Client: The target is a bacterial acylphosphatase, with this sequence: MQRCFVRVSGKVQGVWYRASAKARAQELGLTGYVKNLEDGQVALVLQGAEPAVAQMLDWCAQGPEQAKVDRVFVDDDWGDEIFLDFSVED

The starting design is an 88-residue minibinder: QSERERRRKQRRFLRRLRAFIARARRLAAEFPASDRTVIELREIIARLERLIAEHGEAARFDREEIIRFLELVQALNARLRALRRAQQ

Where does it sit?

Consultant: All structures and outcomes here are predictions, with no binding measurements behind them. Binder helices 1 and 3 cover a target loop bearing the hydrophobic Ile82 and Leu84. Helix 3 also reaches the target's Met1, Gln47, Gly48 and Trp78, and binder Asn77 hydrogen-bonds to the backbone of target Leu84. This design is our reference until a better variant replaces it.

Client: What does R18I/R81Q do?

Consultant: It gives a poorer predicted binder. In the reference, binder Arg18 on helix 1 has no lasting target contact, and Arg81 on helix 3 only grazes target Gln26 and Gly29. The variant cannot be placed reliably, and such sparse contacts don't explain why.

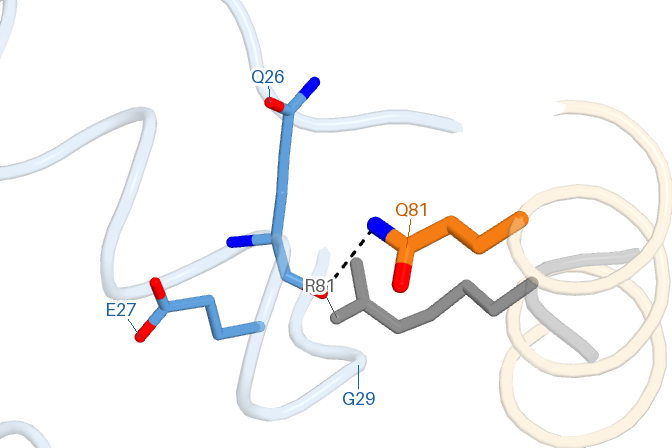
R81Q is shown near target Gln26, Glu27 and Gly29, with the old side chain gray, the new one orange and target residues blue. Each close-up shows one of several predicted models, with close polar atoms joined by dashes; the discussion ignores those that don't recur across predictions.

Client: And R63V, on helix 3?

Consultant: That edit is computed to be unfavorable. Binder Arg63 lies against target Trp78, and with valine the binder's position becomes uncertain. A short, branched side chain probably cannot reach across the indole ring as arginine does.

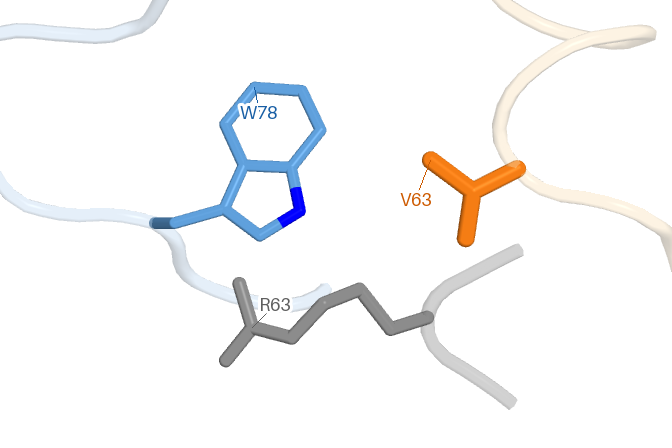
R63V is shown by target Trp78, with the variant superimposed on the reference pose.

Client: What about Q74N, further along that helix?

Consultant: This is a better predicted binder and becomes the reference. Binder Gln74 touches target Met1 and Gly48, whereas Asn74 touches only Met1. The same amide on a shorter stem may fit more easily, though the contacts alone don't account for the gain.

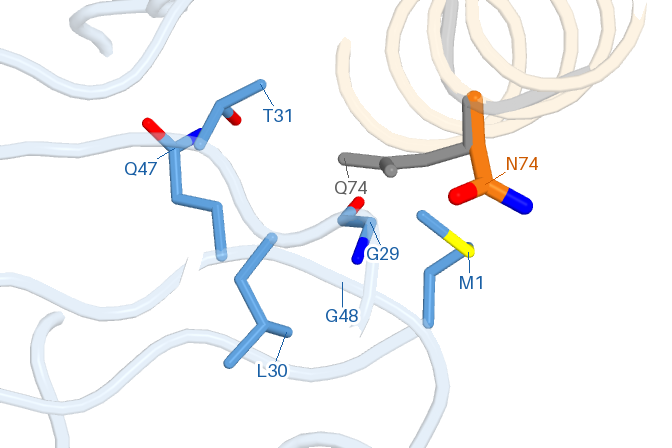
Q74N is shown among target Met1, Gly29, Thr31, Gln47 and Gly48.

Client: How does F13Y/F20E/I66A fare?

Consultant: It is a far poorer predicted binder, with no dependable placement. In the reference, binder Phe13 meets target Ile82 and Leu84, Phe20 meets Leu84, and Ile66 meets Asp80 and Ile82. Adding a hydroxyl and a charge while trimming a side chain plausibly spoils this hydrophobic cover, but no single edit can be blamed.

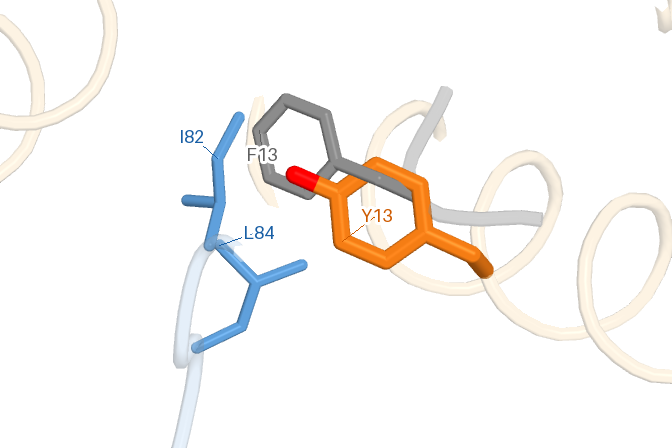
F13Y is shown beside target Ile82 and Leu84.

Client: What comes of F13I/R16N/F69N?

Consultant: The combination is computed to be strongly unfavorable. It removes the rings of binder Phe13 and Phe69, both against target Ile82, along with Arg16, which brushes target Leu84. No clear binding arrangement emerges, perhaps because the loop loses aromatic cover from both helices.

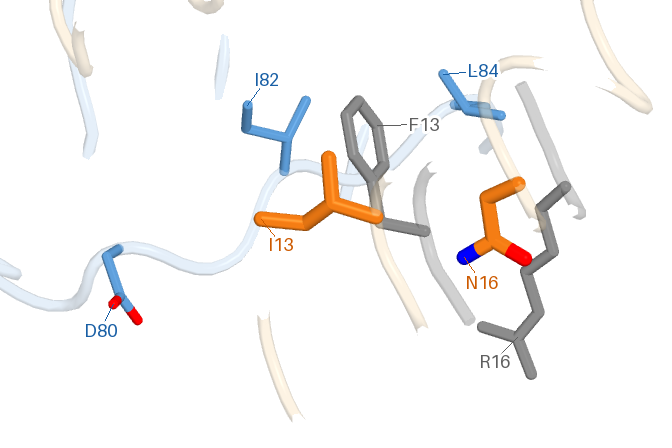
F13I/R16N is overlaid on the reference pose near target Asp80, Ile82 and Leu84.

Client: And I66T/R81Y, at opposite ends of helix 3?

Consultant: The result is a poorer predicted binder. Binder Thr66 keeps target Ile82 but loses Asp80. Binder Tyr81 rests on target Gln26 and Glu27, without the hydrogen bond that Arg81 makes to the Gln26 backbone in this reference. Binder Leu17 also leaves target Leu84. Any of these losses could contribute.

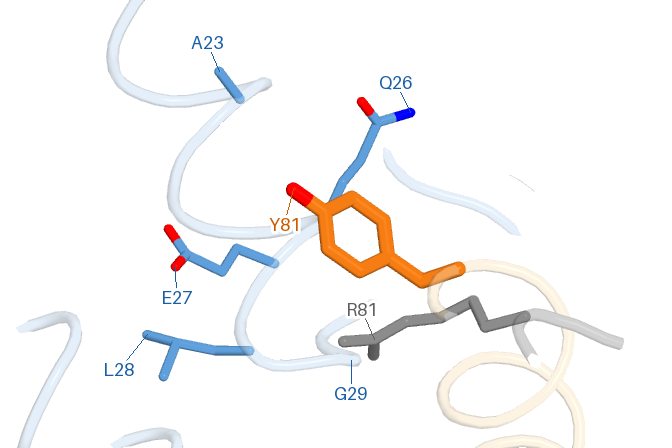
R81Y is shown with target Gln26, Glu27, Leu28 and Gly29.

Client: What happens with N74Q/N77I/R81Y?

Consultant: Together they are computed to be highly unfavorable, and the binder has no trustworthy position. N74Q undoes an earlier gain, while the other edits remove the side chains that hydrogen-bond to the target backbone at Leu84 and Gln26. Isoleucine has no polar group to stand in for binder Asn77.

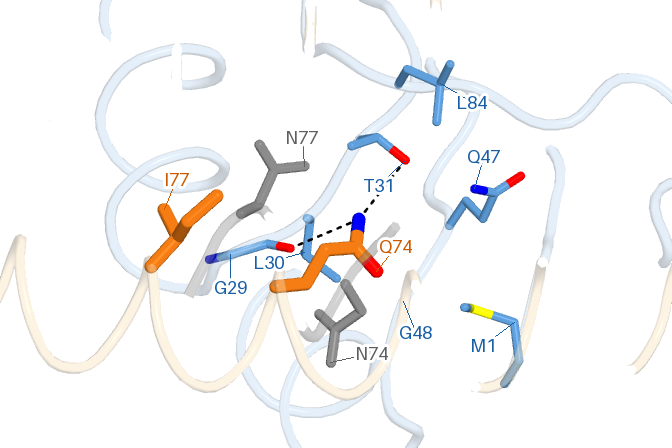
N74Q/N77I is shown amid target Met1, Thr31, Gln47 and Leu84.

Client: How about F13Y/N77D?

Consultant: That makes a poorer predicted binder, in a shifted pose. Binder Tyr13 keeps target Leu84 but loses Ile82, and Asp77 holds no stable contact, plausibly because aspartate cannot donate a hydrogen bond as asparagine can. Binder Arg16 gains salt bridges to target Asp85 and Glu89, but binder Ile66, Phe69 and Leu70 all lose some packing.

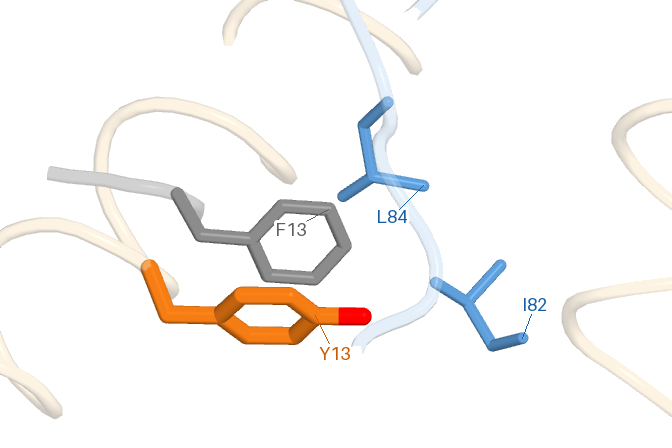
F13Y is shown by target Ile82 and Leu84, with the reference binder superimposed on the variant's pose.

Client: What is the outcome for R50A/L70A/R81Y?

Consultant: It is a far better predicted binder, and all three edits carry forward. Binder Ala70 retains leucine's contacts with target Met1 and Gln47, Tyr81 lies on target Gln26 and Glu27, and position 50 on helix 2 stays off the interface. Binder Phe61 gains target Ile82, Ile67 gains Met1, and Asn74 bonds to the Gly29 backbone, although Leu17 loses Leu84. Since R81Y also appears in poorer variants, closer seating around the small Ala70 is an appealing explanation, but that edit isn't isolated.

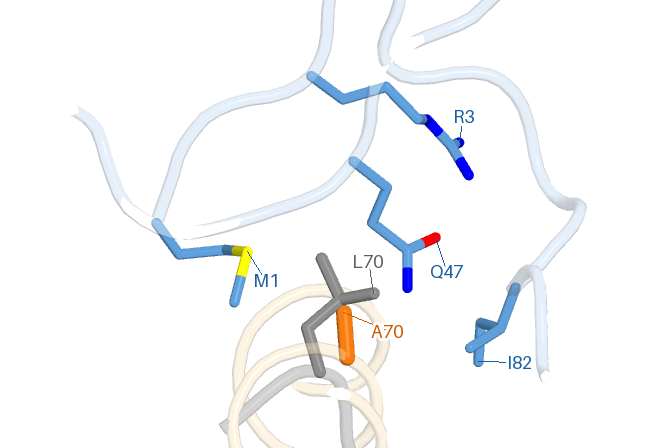
L70A is shown facing target Met1, Arg3, Gln47 and Ile82.

Client: And I66T/A78L?

Consultant: This pair is computed to be favorable and joins the reference. On helix 3, Leu78 reaches target Gly29 where alanine had no steady contact; glycine leaves its backbone open for such packing. Binder Thr66 again keeps target Ile82 and loses Asp80. Having appeared with both outcomes, threonine may simply be tolerated.

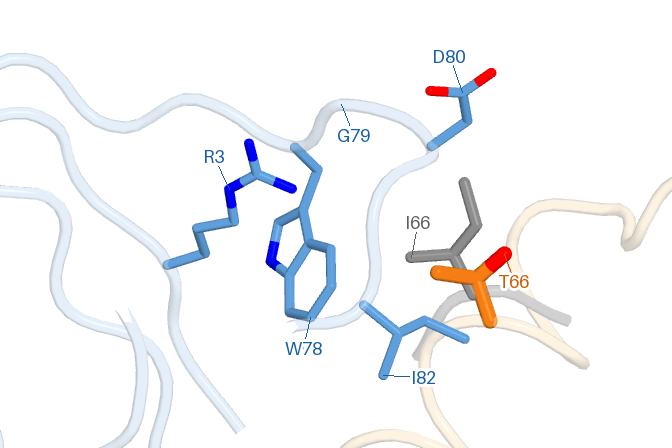
I66T is shown near target Trp78, Asp80 and Ile82.

Client: What does L14V/L78A/L80M give?

Consultant: A poorer predicted binder. Binder positions 14 and 80 don't engage the target before or after, while Ala78 gives up target Gly29. That fits a useful role for Leu78, though the other edits could disturb the binder's own packing.

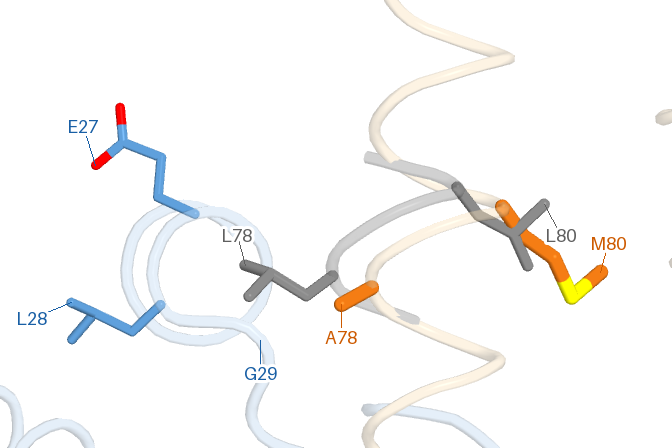
L78A/L80M is shown with target Glu27, Leu28 and Gly29.

Client: What about L78A/Y81F?

Consultant: It is computed to be unfavorable. Binder Phe81 still covers target Gln26 and Glu27, but the contact with target Gly29 disappears again. The shared L78A edit is the likelier cause, although tyrosine's hydroxyl may matter too.

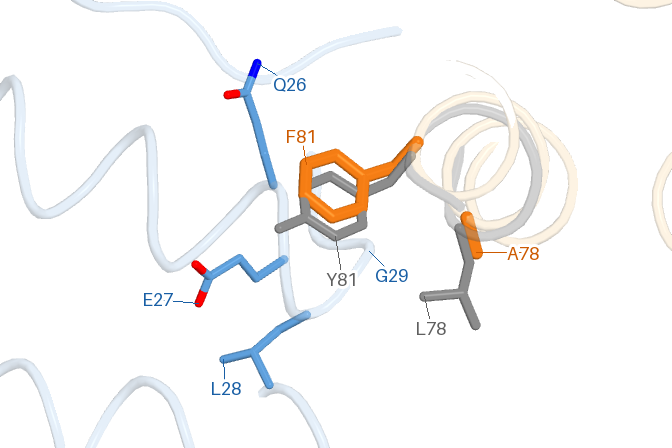
L78A/Y81F is shown along target Gln26 through Gly29.

Client: How does R16K/F20M/N74I compare?

Consultant: It is a much poorer predicted binder. In the current reference, binder Asn74 hydrogen-bonds to the target's Gly29 and Gln47 backbones and its Thr31 and Gln47 side chains. Isoleucine touches target Met1 and Gly48 but makes none of those bonds, probably the main cost. On helix 1, Met20 keeps target Leu84, while Lys16 scarcely reaches it.

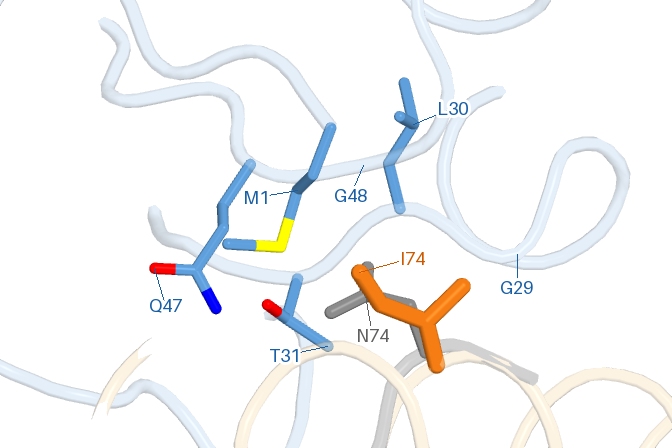
N74I is shown among target Met1, Gly29, Thr31, Gln47 and Gly48.

Client: And T66L/A70L?

Consultant: Those edits are computed to be very unfavorable. Binder Leu70 adds contacts with target Trp78 and Ile82, yet Leu66 disengages. Binder Phe61 and Phe69 lose target Ile82 and Phe13 loses Leu84, although Leu78 gains Leu28. The added bulk seems to prop neighboring side chains away from the loop.

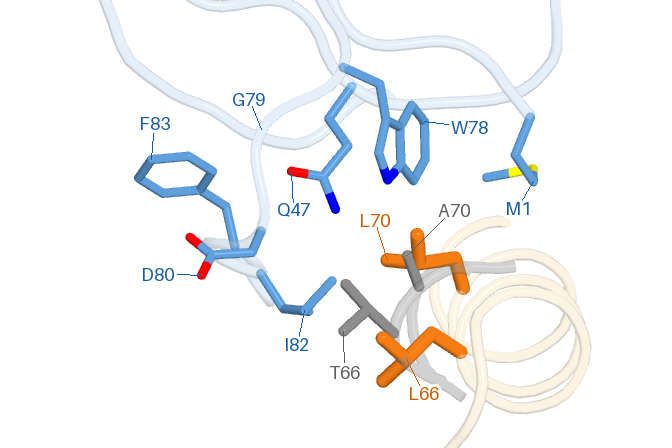
T66L/A70L is shown with target Met1, Gln47, Trp78 and Ile82.

Client: What does R16M/F20Y do on helix 1?

Consultant: It yields a far poorer predicted binder. Binder Tyr20 stays against target Leu84 and adds a hydrogen bond to its backbone, while Met16 only skims the leucine that Arg16 rested on. Meanwhile, binder Asn74 loses its bonds to the side chains of target Thr31 and Gln47. A local bond may come at the expense of a more valuable network.

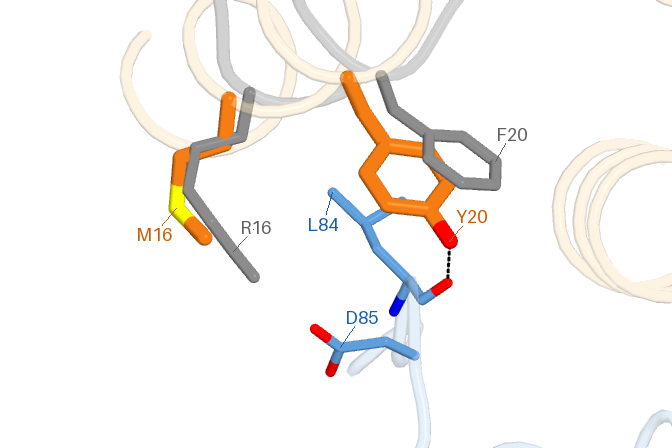
R16M/F20Y is shown beside target Leu84 and Asp85.

Client: How about R4A/F20L/A82R?

Consultant: This variant is computed to be favorable and becomes the reference. Binder Leu20 contacts target Leu84 as phenylalanine did, so a ring appears unnecessary there. Binder positions 4 and 82 have no persistent target contact either way, leaving the gain unexplained.

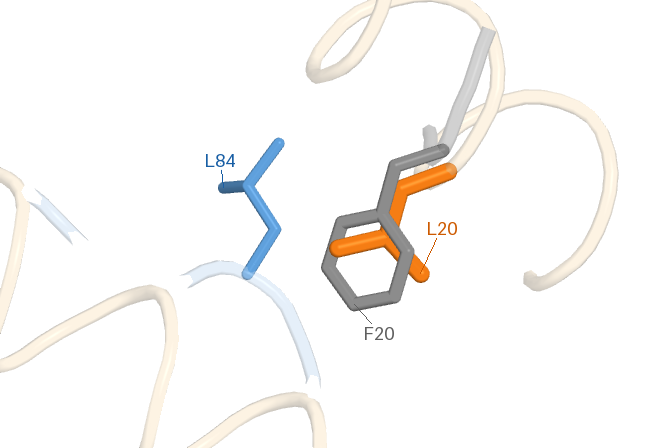
F20L is shown next to target Leu84.

Client: And F13A/V73I?

Consultant: It is a much poorer predicted binder, with no reliable pose. Alanine removes the ring of binder Phe13 from target Ile82 and Leu84, and isoleucine enlarges binder Val73, which also meets that leucine. A gap, crowding or both could be responsible.

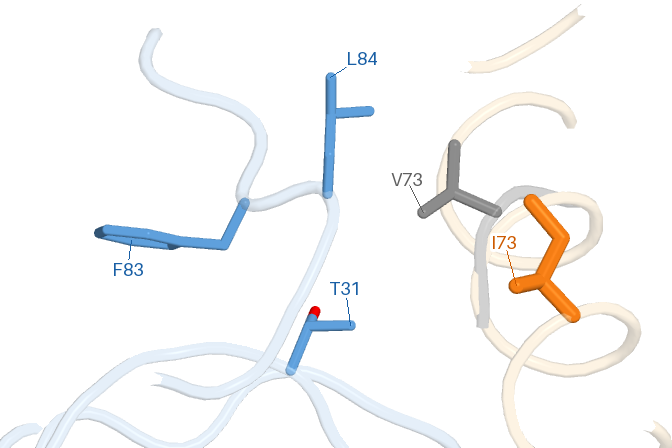
V73I is overlaid on the reference pose near target Thr31, Phe83 and Leu84.

Client: Which design comes out best overall?

Consultant: The one carrying R4A/F20L/R50A/I66T/L70A/Q74N/A78L/R81Y/A82R, a far better predicted binder than the start, with a confidently modelled interface. Its sequence is: QSEAERRRKQRRFLRRLRALIARARRLAAEFPASDRTVIELREIIARLEALIAEHGEAARFDREETIRFAELVNALNLRLYRLRRAQQ

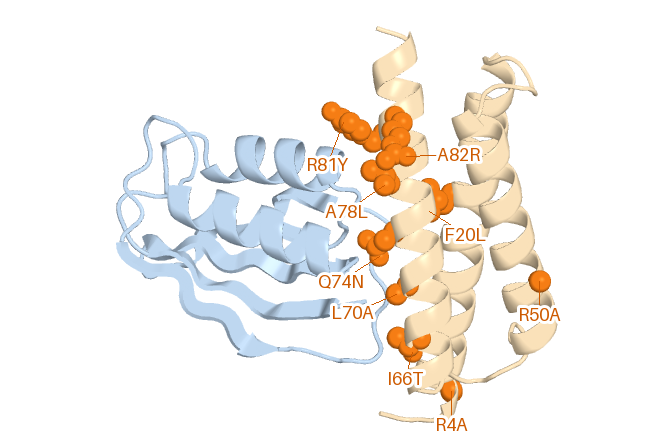
The final complex is shown with the target pale blue, the binder pale orange and side chains that differ from the start as orange spheres.

Client: What does this target want from a binder?

Consultant: The predictions favor mostly hydrophobic cover for target Ile82 and Leu84. Binder Phe13 spans both; binder Arg16, Leu17, Leu20 and Val73 surround the leucine, and Phe61 and Thr66 meet the isoleucine. Every variant replacing Phe13 fares worse, though always with other edits present.

On helix 3, they favor short amides where the target offers hydrogen bonds: Asn74 for target Gly29, Thr31 and Gln47, and Asn77 for the target's Leu84 backbone. A small Ala70 suits the approach to target Met1, flanked by binder Ile67 and Glu71. Longer side chains suit the edges, with binder Arg63 on target Trp78, Leu78 on Gly29, and Tyr81 on Gln26 and Glu27.

They disfavor paired leucines at binder positions 66 and 70, valine at 63, alanine at 78, glutamate or tyrosine at 20, and replacing either asparagine. Only R63V and Q74N are tested alone, so the other preferences are inferred from combined edits.